User: What surface does this minibinder cover on its target, a DUF2147 domain-containing protein from Photorhabdus?

Target sequence: MVRKIFSILIGIISISHSYTSFASYTSSLETEKFIITINVLCSEGEVTCDDVVYTGIRKKDSATLTLKGKTLNKNCKTGTCNLYGYEFINRGTTYTIYLDGILEITQGNKLLLSEIGKWNSQ

Starting binder: GKEDFSEASLAEFRQSVAAIAFVLGDDLSEEQVRREFRKFVEENFSPAEQEVLMIFLDNYQEREREREAARHRRLGGGAQ

Modelled complex:
């Protein structure tokens, strides 16, 4: 009797762990013009990730955009490999989101947009 | 034309169009977006690629017009 109850509780914990892992890789940034979600799809605990998804909603008309990209890290050879942002590149068009909340969009040498936003970790 | 490019390349081209038109479309008219987009593709892509990208921009803008027309019908239809 006790063993069956204990096994059920273990199963519930395992299911909850799976869902918690999925949720821990989402961040939301709101700028004046956009609502942005960043999904980091690599395993929890990895310092770098090449499987990051940007989803943007343009506030004025609810148009959406989805891009694939990666984390931006520095000091990986000689230090802590610190995350400082995310980068999404499509043949000369680059969306960069810095951890301080700046969204920067460039096309070749031309800056198309630079906006500061607020992270919503909730 | 498009048959000369892999499916992965065509997907990348569609994404490039979306990434540019999305940010430009906030402040620019359709004609202005087309003009700025052409400048970009002329500097960064081969003539064969440019032909495909301009077609994909046309398709993107038509889909945007269809979406806006559908939205207007829902709002305007309720008023009439």
């Amino acid at each position: 009797m006790v063993r069956k109850i204990f096994s059920i509780l273990i199963g519930i914990i395992s299911i909850s762990h799976s869902y918690t892992s999925f949720a821990s890789y989402t961040s939301s940034l709101e700028t004046e013009k956009f609502i942005i979600t960043i999904n980091v799809l690599c395993s929890e605990g990895e310092v770098t990730c090449d499987d990051v998804v940007y989803t943007g909603i343009r506030k004025k008309d609810s148009a959406t955009l989805t891009l694939k990209g990666k984390t931006l890290n520095k000091n990986c050879k000689t230090g802590t490999c610190n995350l400082y942002g995310y980068e999404f590149i499509n043949r000369g068009t680059t969306y960069t989101i810095y951890l301080d909340g700046i969204l920067e969009i460039t096309q070749g040498n031309k800056l198309l947009l630079s906006e500061i936003g607020k992270w919503n970790s909730q | 034309g498009k048959e000369d490019f892999s499916e992965a390349s065509l997907a990348e081209f569609r994404q490039s169009v979306a990434a540019i038109a999305f940010v430009l479309g906030d402040d620019l008219s359709e004609e202005q977006v087309r003009r700025e987009f052409r400048k970009f593709v002329e500097e960064n892509f081969s003539p064969a690629e440019q032909e495909v990208l301009m077609i994909f921009l046309d398709n993107y803008q038509e889909r945007e017009r269809e979406r806006e027309a559908a939205r207007h019908r829902r709002l305007g239809g309720g008023a009439q």

Model: It covers a set of strands and their neighbouring loops. The target offers nonpolar and aromatic side chains there, including F34, L65, Y95 and I105, along with charged ones such as K33, R58, D61, R91 and K110. The 80-residue binder meets them mainly through its first helix. All structures and binding outcomes here are computed, with no experimental measurement behind them.

Each candidate is compared with the working design, meaning the best so far, and its substitutions carry forward only if it improves on that design.

User: What do E12→N and F45→L do together?

Model: Binder E12, in the first helix, and F45, in a loop, both rest against target R91. The pair is predicted to destabilize the complex. No reliable pose emerges, but losing a negative charge and an aromatic face, both good partners for arginine, could explain it.

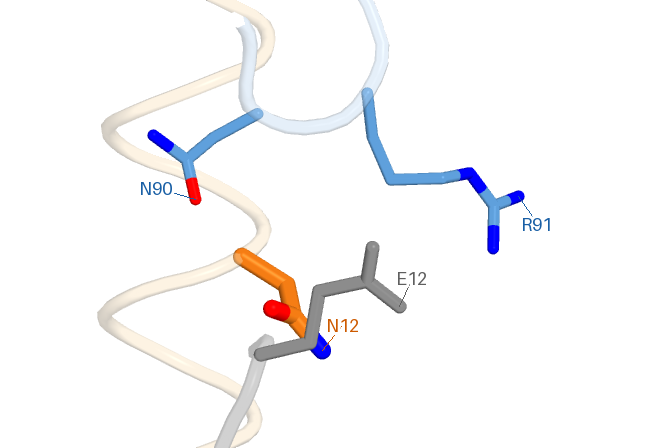
E12→N overlaid on the earlier pose near target N90 and R91, with the old side chain gray, the new one orange and target residues blue. Only one of the repeated predictions is pictured each time, with dashes for its possible hydrogen bonds; the text counts only contacts that most of the models share.

User: How about I20→A?

Model: Binder I20, in the first helix, lies against target T93. The modelled interaction gets weaker, and the binder's placement is uncertain. In this setting, alanine may leave too little side chain to support the contact.

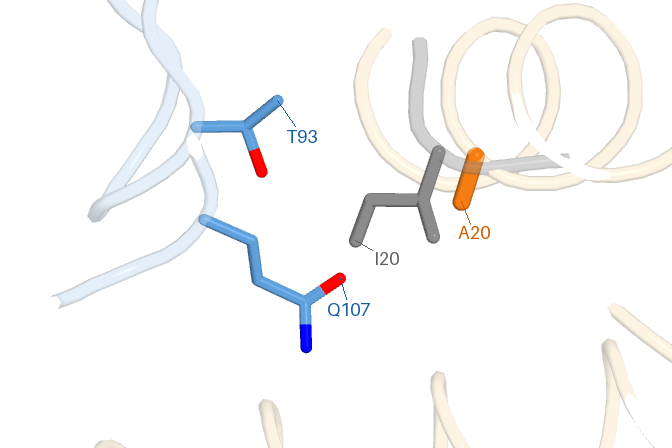
I20→A overlaid on the earlier pose, with target T93 and Q107.

User: And its neighbour, A21→S?

Model: Binder A21 only grazes target R58. Serine is predicted to destabilize the complex. There is no dependable pose to explain why, though serine generally favors a helix less than alanine does.

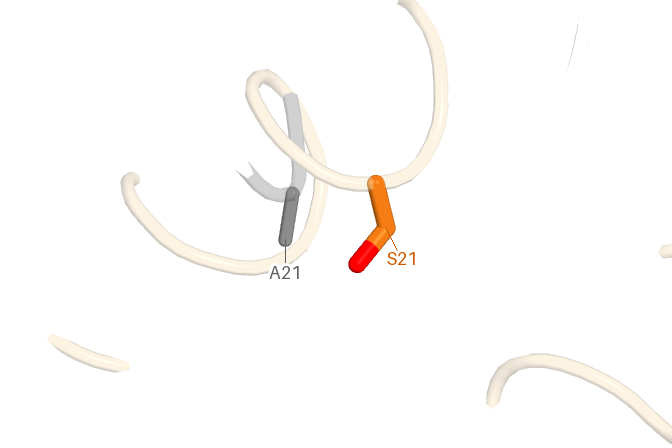
A21→S, with no target residue close enough to draw.

User: What happens with F22→Y?

Model: Binder F22 reaches from the first helix to target F34, G56, I57, R58, A63, T64 and L65, and its backbone hydrogen-bonds to R58. With tyrosine, the modelled interaction gets weaker. The pose is unresolved, but such enclosed surroundings may offer an added hydroxyl neither room nor a partner.

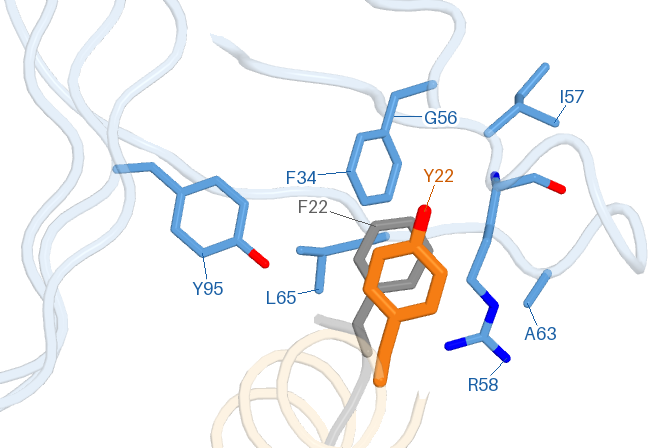
F22→Y overlaid on the earlier pose, among target residues including F34, R58 and L65.

User: What about E49→R with R67→L?

Model: Both are in the binder's third helix. E49 forms a salt bridge with target R91, while R67 sits near target R58 and makes a salt bridge and a hydrogen bond with target D61. This candidate is predicted to destabilize the complex. It has no settled pose; plausibly it suffers from giving up both charge pairs.

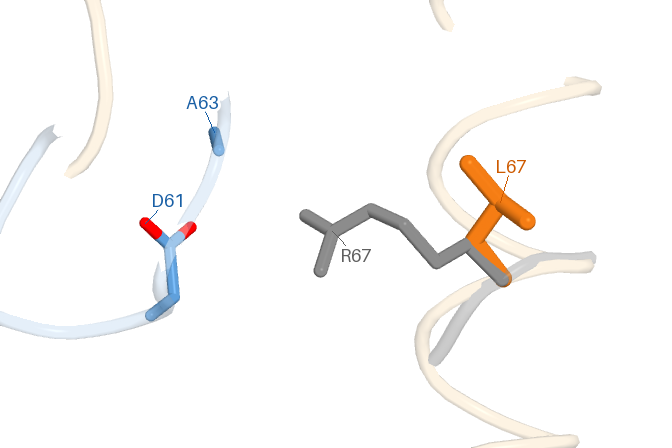
R67→L overlaid on the earlier pose, with target D61 and A63.

User: What does E68→L do?

Model: Binder E68, in the third helix, has no consistent contact with the target. The modelled interaction gets much stronger, and this becomes the working design.

L68 lies against target D61. Target N90 now packs with binder A19 instead of Q15, and binder E64 loses its salt bridge to target R58. Leucine probably helps by adding packing surface while removing a negative charge near an aspartate.

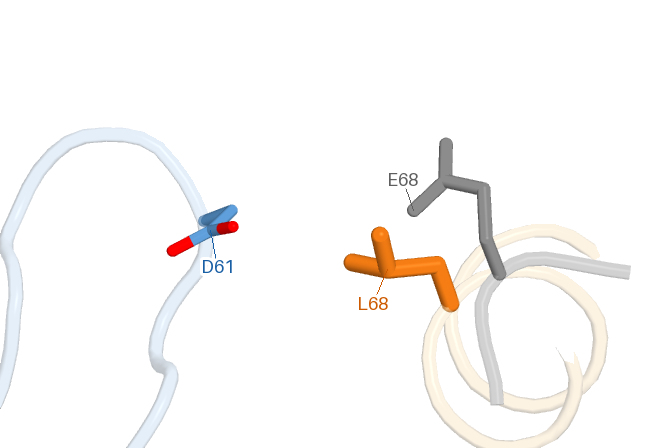
E68→L beside target D61.

User: How do A21→E and D27→E fare?

Model: In the binder's first helix, A21 brushes target R58 and D27 pairs with target K33. Together the substitutions are predicted to destabilize the complex greatly. No trustworthy pose shows the cause, but nearby positive charges evidently do not guarantee that glutamates fit.

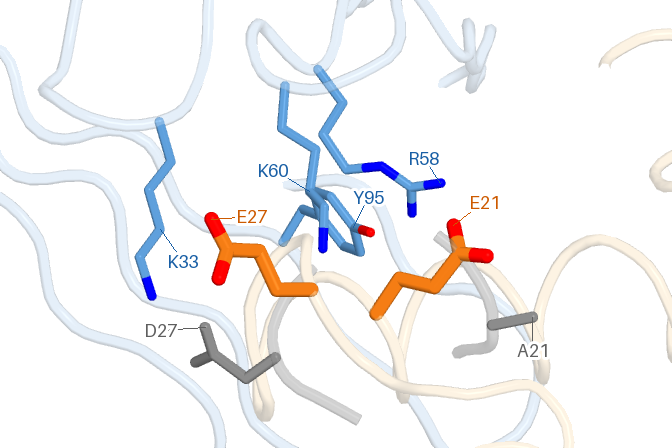
D27→E and A21→E overlaid on the earlier pose, with target K33, R58, K60 and Y95.

User: And S16→R with L24→F?

Model: Binder S16 hydrogen-bonds to the target backbone at N90 and R91, while L24, also in the first helix, has no lasting contact. The modelled interaction gets much weaker. The binder cannot be placed reliably, and either larger side chain might crowd the interface.

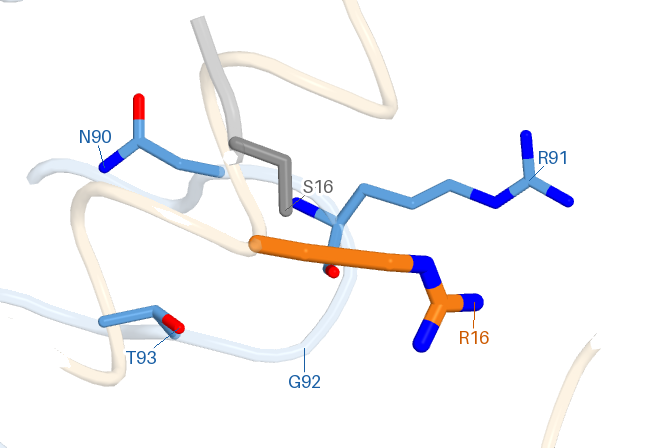
S16→R overlaid on the earlier pose, beside target N90 through T93.

User: What comes of R67→N and L68→M?

Model: Binder R67 bonds with target D61 and leans on A63, and binder L68 also touches D61. Changing both is predicted to destabilize the complex substantially. Neither replacement keeps a regular contact, and binder R71 loses its packing against D61, although binder G25 gains a backbone hydrogen bond to target K60. The third helix seems to lose its hold on this loop.

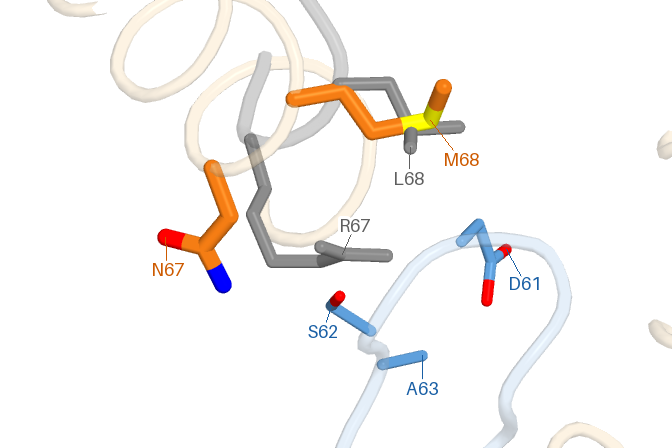
R67→N and L68→M, with target D61, S62 and A63.

User: What about E36→D plus R71→H?

Model: Binder E36, in the second helix, forms a salt bridge with target K110, and R71, in the third, rests on target D61. Here the modelled interaction gets far weaker. Both contacts disappear, probably because the replacements have less reach. New contacts from binder E12 and F13 to target R91 do not compensate.

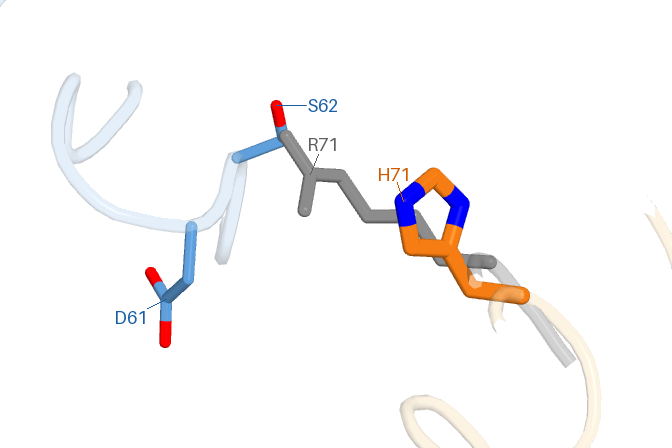
R71→H near target D61 and S62.

User: How does V23→Y with E64→I compare?

Model: Binder V23, in the first helix, nestles against target I105 and L113, while E64, in the third, lies near the like charge of target D61. The combination is predicted to destabilize the complex sharply. Its pose is uncertain. Tyrosine may be too large for valine's place, but its effect cannot be separated from isoleucine's.

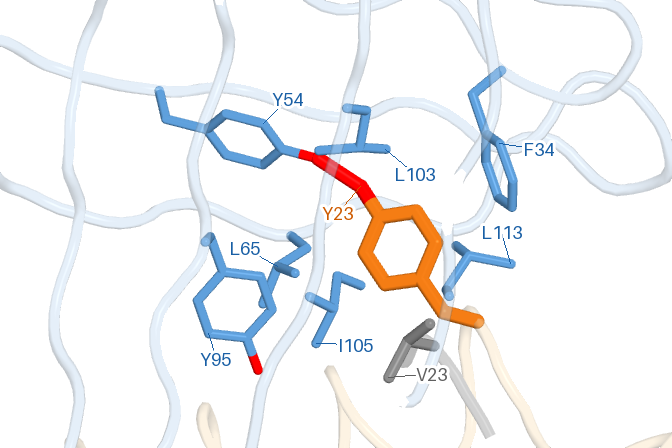
V23→Y among target residues including Y95, I105 and L113.

User: And V23→E with R67→K?

Model: These alter the same binder valine and the arginine that engages target D61 and A63. The modelled interaction becomes much weaker, with no clear pose. Glutamate would bring charge to a nonpolar patch, and lysine may not reproduce arginine's hydrogen bonding.

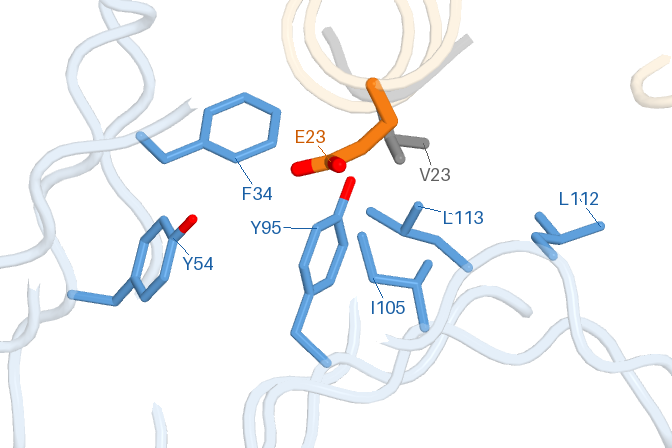
V23→E with target residues including I105, L112 and L113.

User: What do F13→E and F45→Q do?

Model: Binder F13, in the first helix, skims target R91, and the binder's loop residue F45 presses against it. The pair is predicted to destabilize the complex greatly. Yet E13 packs against R91 and forms a salt bridge with it, and Q45 hydrogen-bonds to it. These contacts do not explain the result; perhaps the aromatic rings also support the binder's fold.

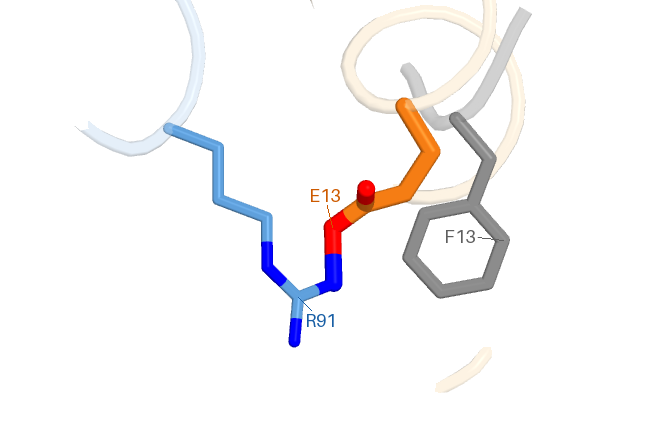
F13→E beside target R91.

User: What about I20→A combined with N59→E?

Model: Binder I20 touches target T93, and N59, in the third helix, has no persistent contact. The modelled interaction gets stronger, so both substitutions join the working design.

A20 only brushes target T93 and Q107, and E59 has no regular partner. Elsewhere, binder A19 gains packing with T93, F22 with target Y95, and E12 forms a salt bridge with target R91. Alanine might let the helix settle differently, but alone it fared worse in the starting design. The gain may therefore depend on E59, on L68 being present, or on the combination.

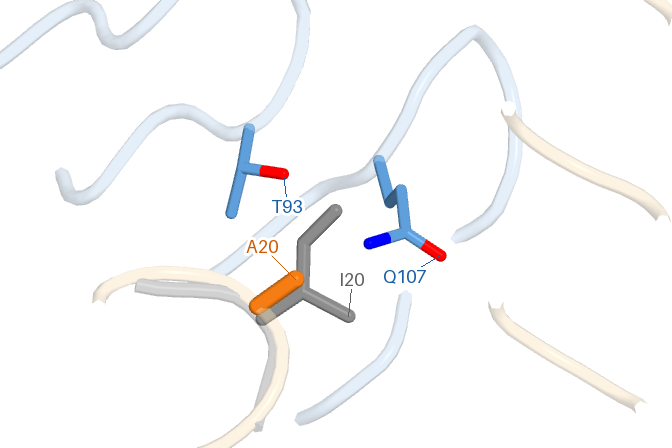
I20→A with target T93 and Q107.

User: What does R71→L do?

Model: Binder R71 now makes only glancing contact with target D61 and S62. The modelled interaction stays about the same, so arginine remains. Leucine also just grazes D61, suggesting that this position contributes little in the working design.

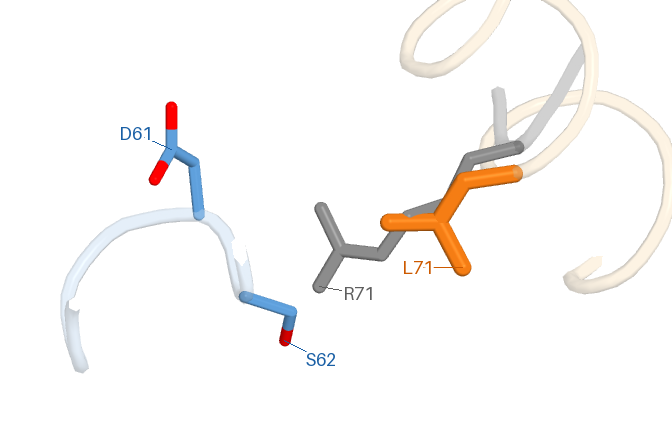
R71→L near target D61 and S62.

User: And Q32→E?

Model: Binder Q32, in the second helix, has no sustained target contact. Predicted stability is essentially unchanged, and the substitution is not kept. Glutamate finds no partner either, which probably explains the indifference.

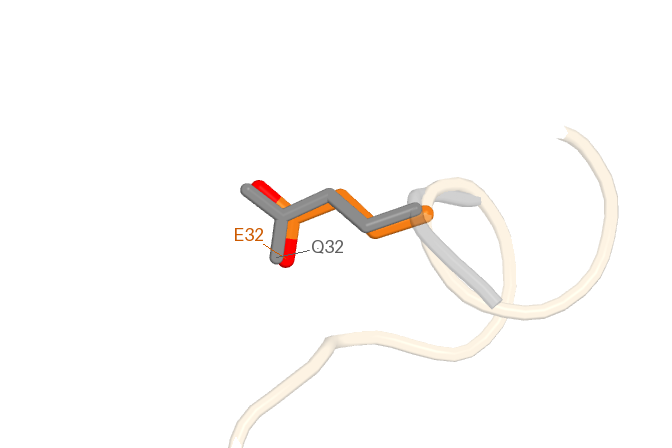
Q32→E, with no target residue near enough to draw.

User: How does V23→E fare by itself?

Model: In the working design, binder V23 sits against target I105. Glutamate alone is predicted to destabilize the complex severely. No reliable pose results, and the likely cost is burying a charge against a hydrophobic surface.

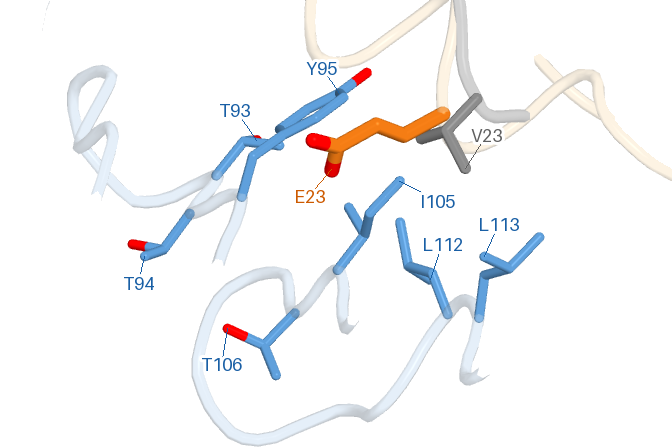
V23→E overlaid on the earlier pose, with target residues including Y95, I105 and L113.

User: What about V23→M with G25→Q?

Model: Binder V23 touches target I105, and the backbone of nearby G25 hydrogen-bonds to target K60. The modelled interaction gets much weaker, leaving the placement in doubt. Methionine might be too long despite being nonpolar, or the backbone might need glycine's flexibility.

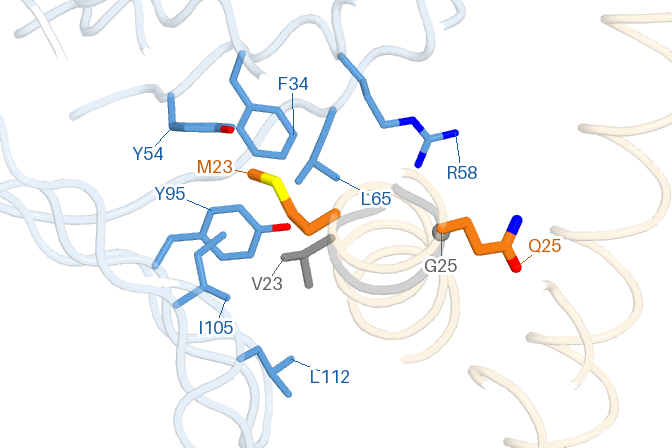
V23→M and G25→Q overlaid on the earlier pose, with target residues including R58, Y95 and I105.

User: And A19→W with F45→Y?

Model: Binder A19, in the first helix, meets target N90 and T93 and hydrogen-bonds through its backbone to target Y95. Binder F45 rests on target R91. This candidate is predicted to destabilize the complex considerably.

W19 touches target L65, L67, T93 and Y95, Y45 stays on R91, and hydrogen bonds rearrange elsewhere. However, binder F22 loses target Y95 and binder L24 loses target L112. Tryptophan may disturb its neighbours' packing, though tyrosine could share the blame.

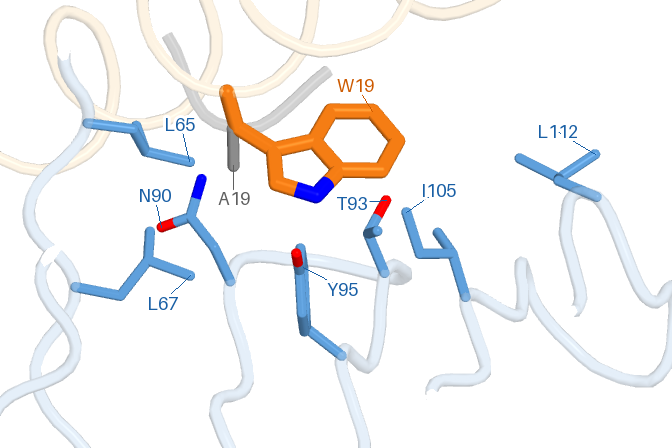
A19→W among target residues including L65, L67, T93 and Y95.

User: Which design is best overall, and what does this target want from a binder?

Model: The best carries I20→A, N59→E and E68→L. Its modelled interaction is much stronger than the starting design's, and its interface is predicted with confidence.

Final binder: GKEDFSEASLAEFRQSVAAAAFVLGDDLSEEQVRREFRKFVEENFSPAEQEVLMIFLDEYQERERERLAARHRRLGGGAQ

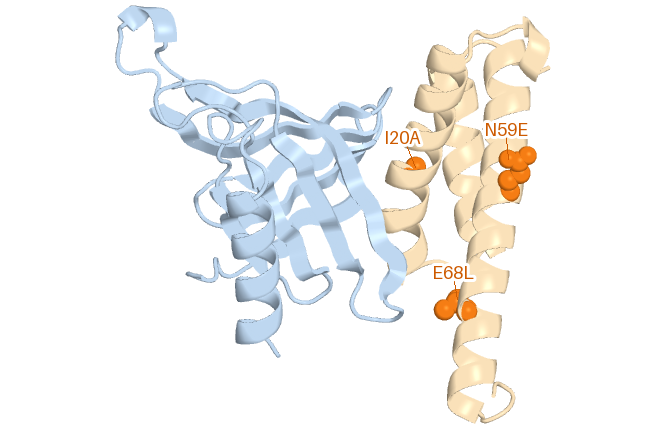
The whole final complex, with the target pale blue, the binder pale orange and side chains that differ from the start as orange spheres.

The predictions favor a closely fitting first helix, with phenylalanine at binder position 22 among target F34, L65 and Y95, and compact, nonpolar valine at 23 against target I105. They prefer alanine to serine at 21. Small residues at 16, 19 and 25 also appear suitable, though that evidence comes from paired substitutions, and the preference at 20 depends on context.

Beside target D61, they favor leucine over glutamate at binder position 68, the clearest single gain, with binder R67 supplying a salt bridge. The best design also keeps aromatic F45 against target R91 and matches binder acids to the target's positive charges: D26 and D27 to K33, E36 to K110, and E12 and E49 to R91.

The predictions argue against a hydroxyl on the ring at 22 or a negative charge at 23. More tentatively, they disfavor extra bulk at 19 and 23, shortened salt-bridging side chains, and trading the aromatic residues near target R91 for polar ones, even when new contacts form.